Student: What surface of the target does this binder cover?

Tutor: A patch of strands and adjoining loops on bL21, a protein of the bacterial large ribosomal subunit. The binder is an antibody Fv, numbered sequentially along its heavy and light chains. All structures and binding outcomes here are computed estimates, not measurements.

Student: The target sequence is: MYAVIESGSKQYRVTEGDVIRVEKLPVEVGKKVELERVLMVADGDETKVGTPVLEGAQVSATVKEHGRGKKIIVYKHRKNYHKKQGHRQDYTSLQIDKISAG

The starting design is: VH: QITLKESGPTLVKPTQTLTLTCTVSGFSLTSYHVNWIRQPPGKALEWLGVIVKKGDIAYNAAFMSRLTITKDNSKNQVVLTMNNMDPVDTATYYCARTPGKGGKFYFDYWGQGTLVTVSS VL: DIQMTQSPSSLSASVGDRVTITCKASQDIKDELAWYQQKPGKAPKLLIYDASTRYTGVPDRFSGSGYGTDFTFTISSLQPEDIATYFCQQYFLLPSTFGQGTKLEIK

Structure prediction before any mutation:
Amino acid sequence: MYAVIESGSKQYRVTEGDVIRVEKLPVEVGKKVELERVLMVADGDETKVGTPVLEGAQVSATVKEHGRGKKIIVYKHRKNYHKKQGHRQDYTSLQIDKISAG
Amino acid sequence: QITLKESGPTLVKPTQTLTLTCTVSGFSLTSYHVNWIRQPPGKALEWLGVIVKKGDIAYNAAFMSRLTITKDNSKNQVVLTMNNMDPVDTATYYCARTPGKGGKFYFDYWGQGTLVTVSS
Amino acid sequence: DIQMTQSPSSLSASVGDRVTITCKASQDIKDELAWYQQKPGKAPKLLIYDASTRYTGVPDRFSGSGYGTDFTFTISSLQPEDIATYFCQQYFLLPSTFGQGTKLEIK
Repeated sequence: MYAVIESGSKQYRVTEGDVIRVEKLPVEVGKKVELERVLMVADGDETKVGTPVLEGAQVSATVKEHGRGKKIIVYKHRKNYHKKQGHRQDYTSLQIDKISAG
Repeated sequence: QITLKESGPTLVKPTQTLTLTCTVSGFSLTSYHVNWIRQPPGKALEWLGVIVKKGDIAYNAAFMSRLTITKDNSKNQVVLTMNNMDPVDTATYYCARTPGKGGKFYFDYWGQGTLVTVSS
Repeated sequence: DIQMTQSPSSLSASVGDRVTITCKASQDIKDELAWYQQKPGKAPKLLIYDASTRYTGVPDRFSGSGYGTDFTFTISSLQPEDIATYFCQQYFLLPSTFGQGTKLEIK
């Protein structure tokens, strides 16, 4: 069984027990969350899809940590011009506890 | 023998609604998923949406405001409706079958396709 | 959306040659990649799914490999009837997305 969920602007394909990094959530480490936007659940013989959200599906997760991603350095290369920009994106690690198609 | 065949108008004026019918044979719409895909001239294919065997529908977000997919299992027909057509929507439109098990959306049989031209 | 970059866009080869076509995904799609053959004026045909599994009735000269982001399609010994456009498809996430295609011609 897998689900496709949307968190922030990204999709994630997950199975129970997976750890994924999503955009930071305002939830304490150790707390459970319900992932609100479930787009699809596939379970062997059953495929359920949303238009775009699959109502009645549930994906629960536990917050494992919050952190910062790797610094991504962006160079703009122009004549007589150097600009170095660092980008870091805060994340939340979620462990997927349960997937229910509803 | 498994077949899918697209039918409908080949010329549509801008702003009009396109309706295409996919007629299937050799399998049941209660056992397989059906997709709509298009290919603009000289460009890559674009997936438009799927109606799964039990009737759920997923649309490509880029098109979903203009798309409706329906089916009639007893008539072996899947219908695509696309509103507000524009010349950029000129493409060959295909329907294609996905196995009803496994949650893997590859296309094991395709229709021959129908060219839809959108122009004044 | 997952972008599929296919190369080359066209290819000429002789009968008996080994032909190799590649697709690269913009993110990890595991093995959820299919390869199709489309002859002019005809419906596409599924050749390979799950990156390396030949569909029923597909000749042994067609094969696929890869996992993650880099995928290869091979015709081991080109035959005259293999003139077609070949394209890949990812089905890991919706919307499903496709390579631009490779037009294969015989010298």

For round one, imagine tyrosine in place of heavy His33 and lysine in place of heavy Ile57. How would affinity compare?

Tutor: Predicted affinity is much higher, so this becomes the parent, the design that further edits build on. Histidine only grazes target Thr47, whereas tyrosine rests against it and forms a hydrogen bond, perhaps thanks to its longer reach. Heavy position 57 bonds to target Thr51 through its backbone either way. The edits arrive together, so neither gets sole credit.

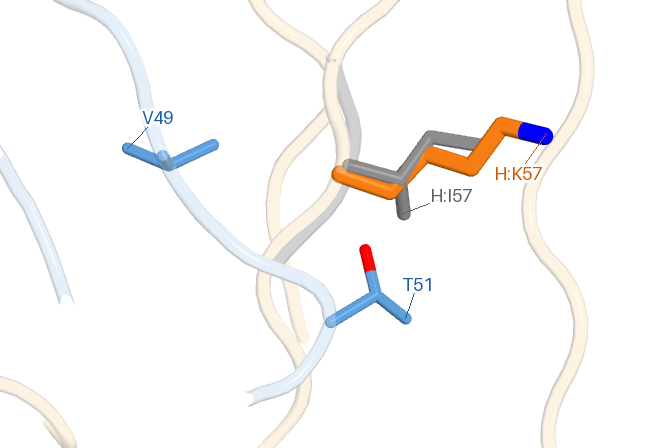
Lysine (orange) in place of heavy Ile57 (gray), with target Val49 and Thr51 (blue). These views use one predicted model apiece and draw its polar contacts as dashes; the discussion ignores those that don't recur across predictions.

Student: Is binding better with serine in place of heavy Tyr33 and tryptophan in place of light Leu93?

Tutor: No, it's predicted to be far worse. The parent's tyrosine holds target Thr47, and its leucine sits against target Val4 and Gln11. The variant has no reliable bound model, so I can only infer that serine may be too short or tryptophan too bulky.

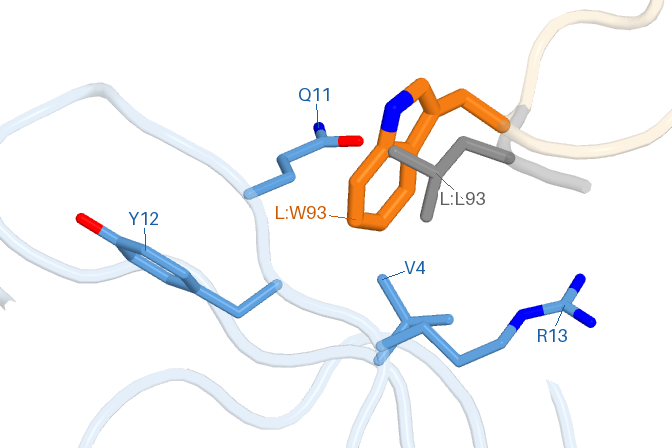
Tryptophan in place of light Leu93, with target Val4, Gln11, Tyr12 and Arg13.

Student: Quick check on glutamine in place of heavy Asp56: gain, loss, or wash?

Tutor: A predicted gain, and the new parent. Both residues, in CDR-H2, touch target Val49 and hydrogen-bond to its backbone, but glutamine also lies against target Lys48. Its extra length seems more useful than a negative charge, even beside a lysine.

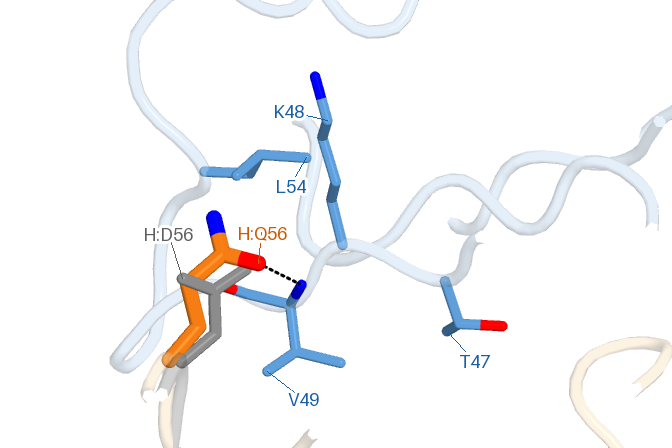
Glutamine in place of heavy Asp56, with target Thr47, Lys48, Val49 and Leu54.

Student: Would you keep or drop asparagine in place of heavy Lys57?

Tutor: Drop it; modelled binding suffers badly. The backbone bond to target Thr51 survives, so the local contact doesn't explain the loss. Elsewhere, heavy Tyr33, Lys53 and Lys54 lose interactions with target Thr47, Asp45 and Glu46, respectively, which suggests that the loops sit differently.

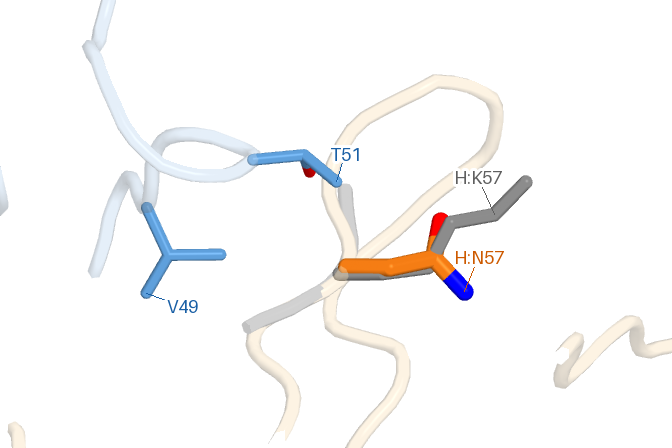
Asparagine in place of heavy Lys57, with target Val49 and Thr51.

Student: Would histidine in place of heavy Tyr33, plus asparagine in place of heavy Tyr59, help or hurt?

Tutor: Hurt, and greatly, by prediction. Histidine hardly reaches target Thr47, and asparagine finds no steady partner where tyrosine leans on target Thr51. Heavy Lys54 also slips off target Glu46. Both large rings may supply useful packing, though their effects aren't separated here.

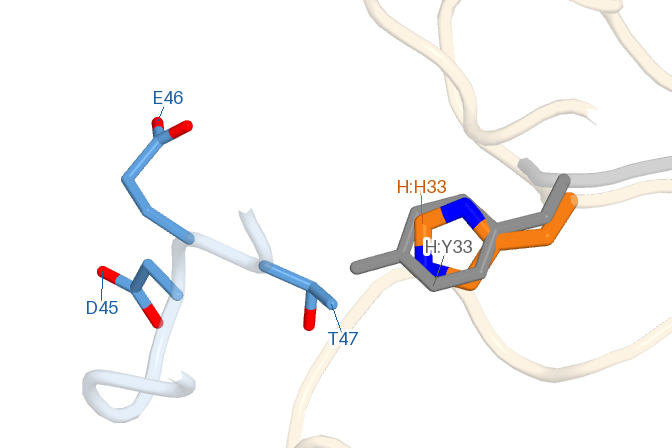
Histidine in place of heavy Tyr33, with target Asp45, Glu46 and Thr47.

Student: True or false: leucine in place of light Phe92 weakens binding.

Tutor: True, it's predicted to become much weaker. This CDR-L3 phenylalanine lies against target Arg13 and bonds to it through its own backbone. The leucine variant can't be placed with confidence. A flat aromatic ring plausibly suits arginine's flat, charged group better than a branched chain does.

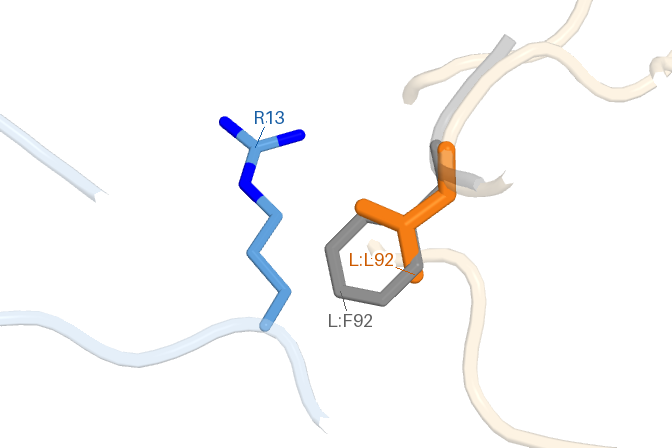
Leucine in place of light Phe92, with target Arg13.

Student: Imagine the parent with glutamine in place of light Phe92 and valine in place of light Leu94. How does affinity compare?

Tutor: Computed affinity is far lower. The ring beside target Arg13 is gone again, and without a trustworthy pose I can't tell whether valine keeps leucine's backbone bond to target Gln11. Losing the ring could be enough, so valine's effect stays unknown.

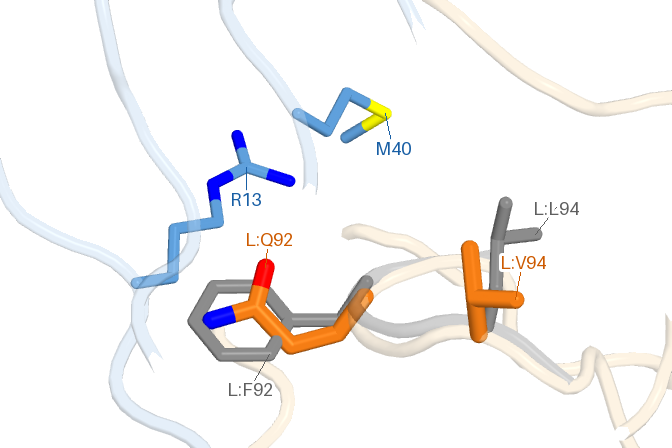
Glutamine in place of light Phe92 and valine in place of light Leu94, laid onto the parent's pose, with target Arg13 and Met40.

Student: Is binding better with asparagine in place of heavy Lys54 and glycine in place of heavy Lys101?

Tutor: Not better; the prediction is about unchanged, and the parent stays. Asparagine gives up lysine's packing against target Glu46, while heavy position 101 only skims the target either way. Heavy Lys53 gains a salt bridge to target Glu46, and heavy Gly102 a backbone bond to target Tyr2, which may compensate.

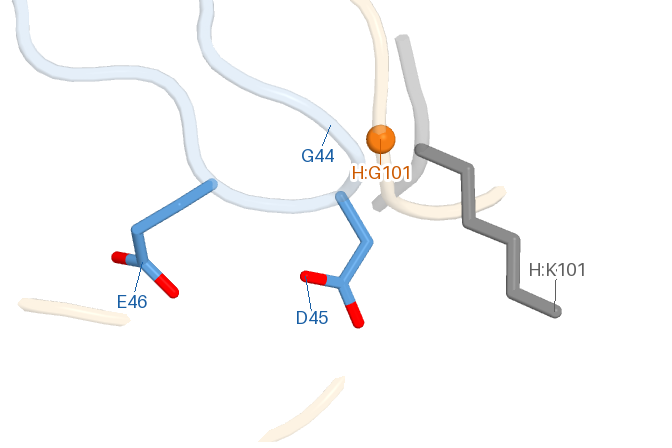
Glycine in place of heavy Lys101, with target Gly44, Asp45 and Glu46.

Student: Aspartate in place of heavy Gln56, with threonine in place of heavy Lys57: gain, loss, or wash?

Tutor: A large predicted loss. Aspartate still touches target Val49, but lacks glutamine's bond to that backbone and its contact with target Lys48. Threonine adds a hydrogen bond to target Thr51, yet that doesn't rescue the pair.

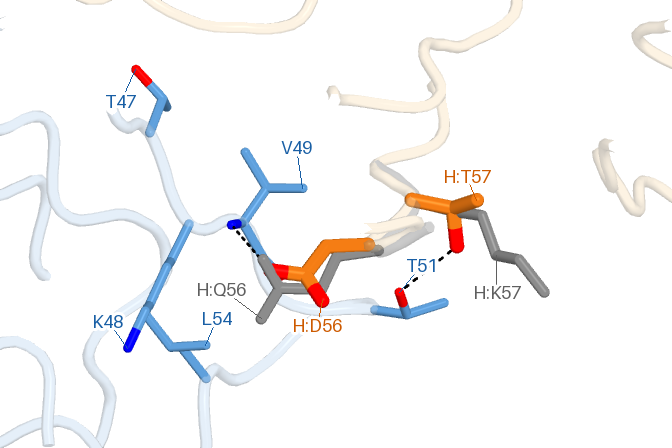
Aspartate in place of heavy Gln56 and threonine in place of heavy Lys57, with target Lys48, Val49 and Thr51.

Student: Keep or drop leucine in place of heavy Lys57 together with serine in place of heavy Tyr59?

Tutor: Drop them; expected binding falls sharply. Both the backbone bond and the ring contact with target Thr51 disappear. Heavy Lys54 and Gln56 also lose packing, and light Leu94 loses its bond to target Gln11, so this end of CDR-H2 may steady the wider interface.

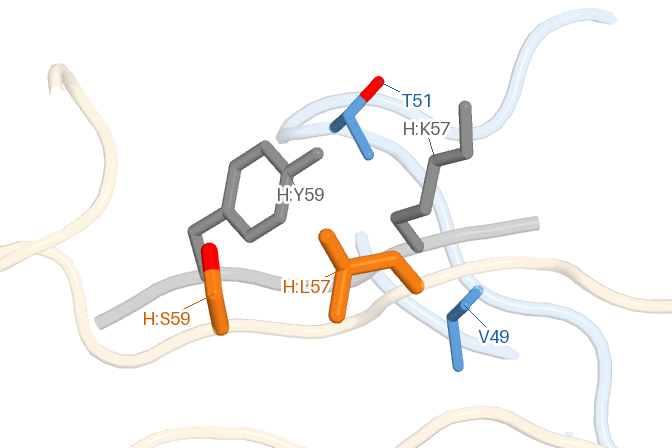
Leucine in place of heavy Lys57 and serine in place of heavy Tyr59, with target Val49 and Thr51.

Student: Would aspartate in place of heavy Gln56 and tyrosine in place of light Leu94 help or hurt?

Tutor: They're predicted to hurt severely. No dependable pose emerges to show what happens to the parent's contacts with target Lys48, Val49 and Gln11. Round three already favors glutamine over aspartate, so tyrosine's share is unclear.

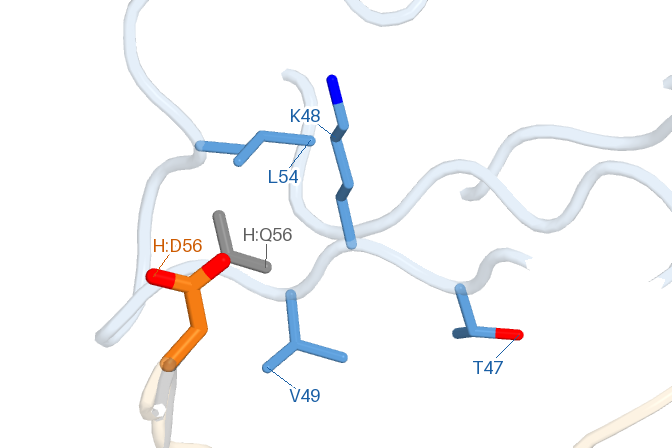
Aspartate in place of heavy Gln56, laid onto the parent's pose, with target Thr47, Lys48, Val49 and Leu54.

Student: True or false: histidine in place of heavy Tyr33, with asparagine in place of heavy Gly103, makes a weaker binder.

Tutor: True, far weaker in the model. Asparagine, in CDR-H3, keeps the backbone bond to target Tyr2 and adds contacts with target Ala42 and Gly44. But heavy Gly102 loses its own bond to that glycine, heavy Lys54 leaves target Glu46, and histidine lacks tyrosine's grip on target Thr47. The losses apparently outweigh the additions.

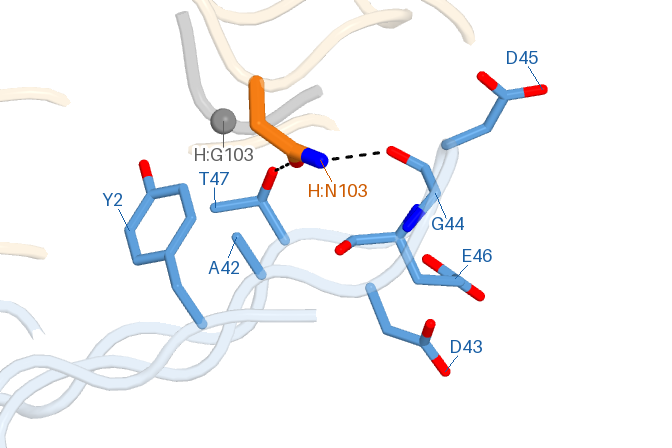
Asparagine in place of heavy Gly103, with target Tyr2 and Ala42 through Thr47.

Student: Imagine only asparagine in place of light Leu93. How would affinity compare?

Tutor: It's predicted to be much lower. Leucine nestles against target Val4 and Gln11, while the variant has no convincing bound arrangement. Asparagine is roughly as large but polar, which suggests this spot needs hydrophobic contact.

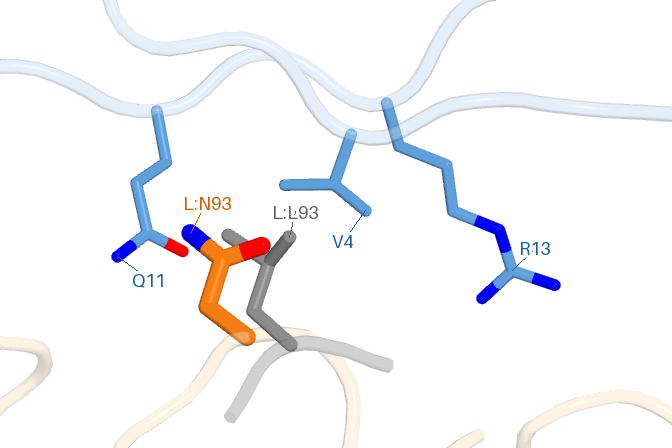
Asparagine in place of light Leu93, with target Val4, Gln11 and Arg13.

Student: Is binding better with asparagine in place of heavy Lys54 and tryptophan in place of light Phe92?

Tutor: Better, yes, by prediction, and both edits enter the parent. Tryptophan keeps phenylalanine's packing and backbone bond with target Arg13, while asparagine only brushes target Glu46, where lysine packs. The broader ring may cover the arginine better, but neither edit is tested alone.

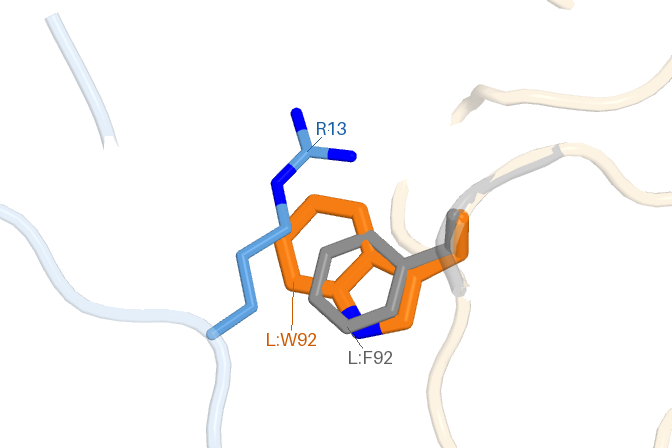
Tryptophan in place of light Phe92, with target Arg13.

Student: Leucine in place of heavy Gln56: gain, loss, or wash?

Tutor: A steep computed loss. The variant's placement is uncertain, but leucine's side chain can't hydrogen-bond, so it probably can't reproduce glutamine's link to the backbone of target Val49.

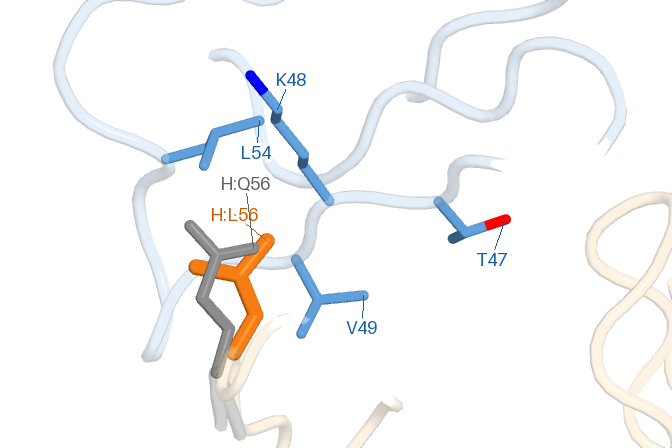
Leucine in place of heavy Gln56, laid onto the parent's pose, with target Thr47, Lys48, Val49 and Leu54.

Student: Would you keep or drop tyrosine in place of heavy Lys53?

Tutor: Drop it; predicted binding suffers greatly. Lysine's bond to the backbone of target Asp45 gives way to packing against target Glu46 and a bond to the backbone of target Thr47. Heavy Gly103 gains a bond to that threonine too. These contacts don't readily explain the loss; perhaps positive charge matters beside the two acidic residues.

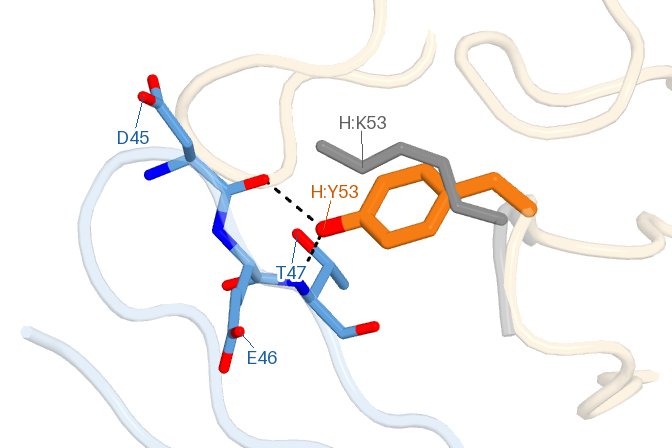
Tyrosine in place of heavy Lys53, with target Asp45, Glu46 and Thr47.

Student: Which design comes out best overall?

Tutor: The one from round fourteen, with heavy Tyr33, Asn54, Gln56 and Lys57, and light Trp92. Its interface is confidently modelled, and it's predicted to bind far better than the start.

Its sequence is: VH: QITLKESGPTLVKPTQTLTLTCTVSGFSLTSYYVNWIRQPPGKALEWLGVIVKNGQKAYNAAFMSRLTITKDNSKNQVVLTMNNMDPVDTATYYCARTPGKGGKFYFDYWGQGTLVTVSS VL: DIQMTQSPSSLSASVGDRVTITCKASQDIKDELAWYQQKPGKAPKLLIYDASTRYTGVPDRFSGSGYGTDFTFTISSLQPEDIATYFCQQYWLLPSTFGQGTKLEIK

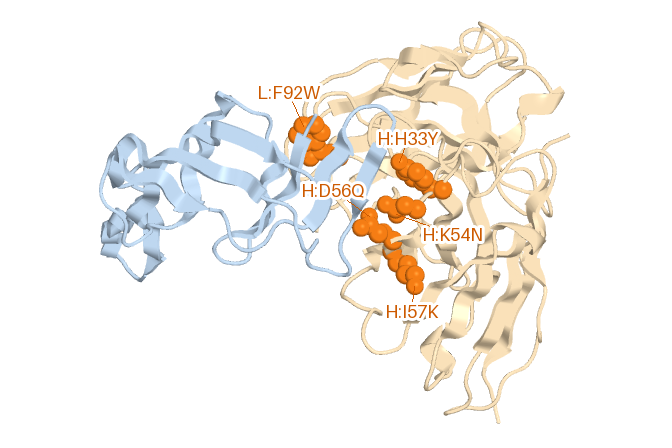
The whole final complex, with the target pale blue, the binder pale orange and side chains that differ from the start as orange spheres.

Student: So what does this target want from a binder?

Tutor: Along target Thr47 to Thr51, the predictions favor side chains that combine packing with hydrogen bonding: heavy Tyr33 at the first threonine, and heavy Gln56 across target Lys48 and Val49. They also favor heavy Lys57 and Tyr59 at target Thr51, though the evidence for both tyrosines comes from paired edits. Heavy Val52, Ala58 and Phe105 add packing that no round tests.

Near the target's acidic loop, they favor heavy Lys53, with heavy Gly102 and Gly103 making backbone bonds to target Gly44 and Tyr2. Heavy positions 54 and 101 look more tolerant. Target Arg13, which forms a salt bridge with light Glu32, appears to prefer an aromatic ring at light position 92, and target Val4 and Gln11 a hydrophobic leucine at light position 93.

The predictions argue against shrinking those aromatic residues, making light position 93 polar, putting aspartate or leucine at heavy position 56, or trading away heavy Lys53 or Lys57, even for new contacts.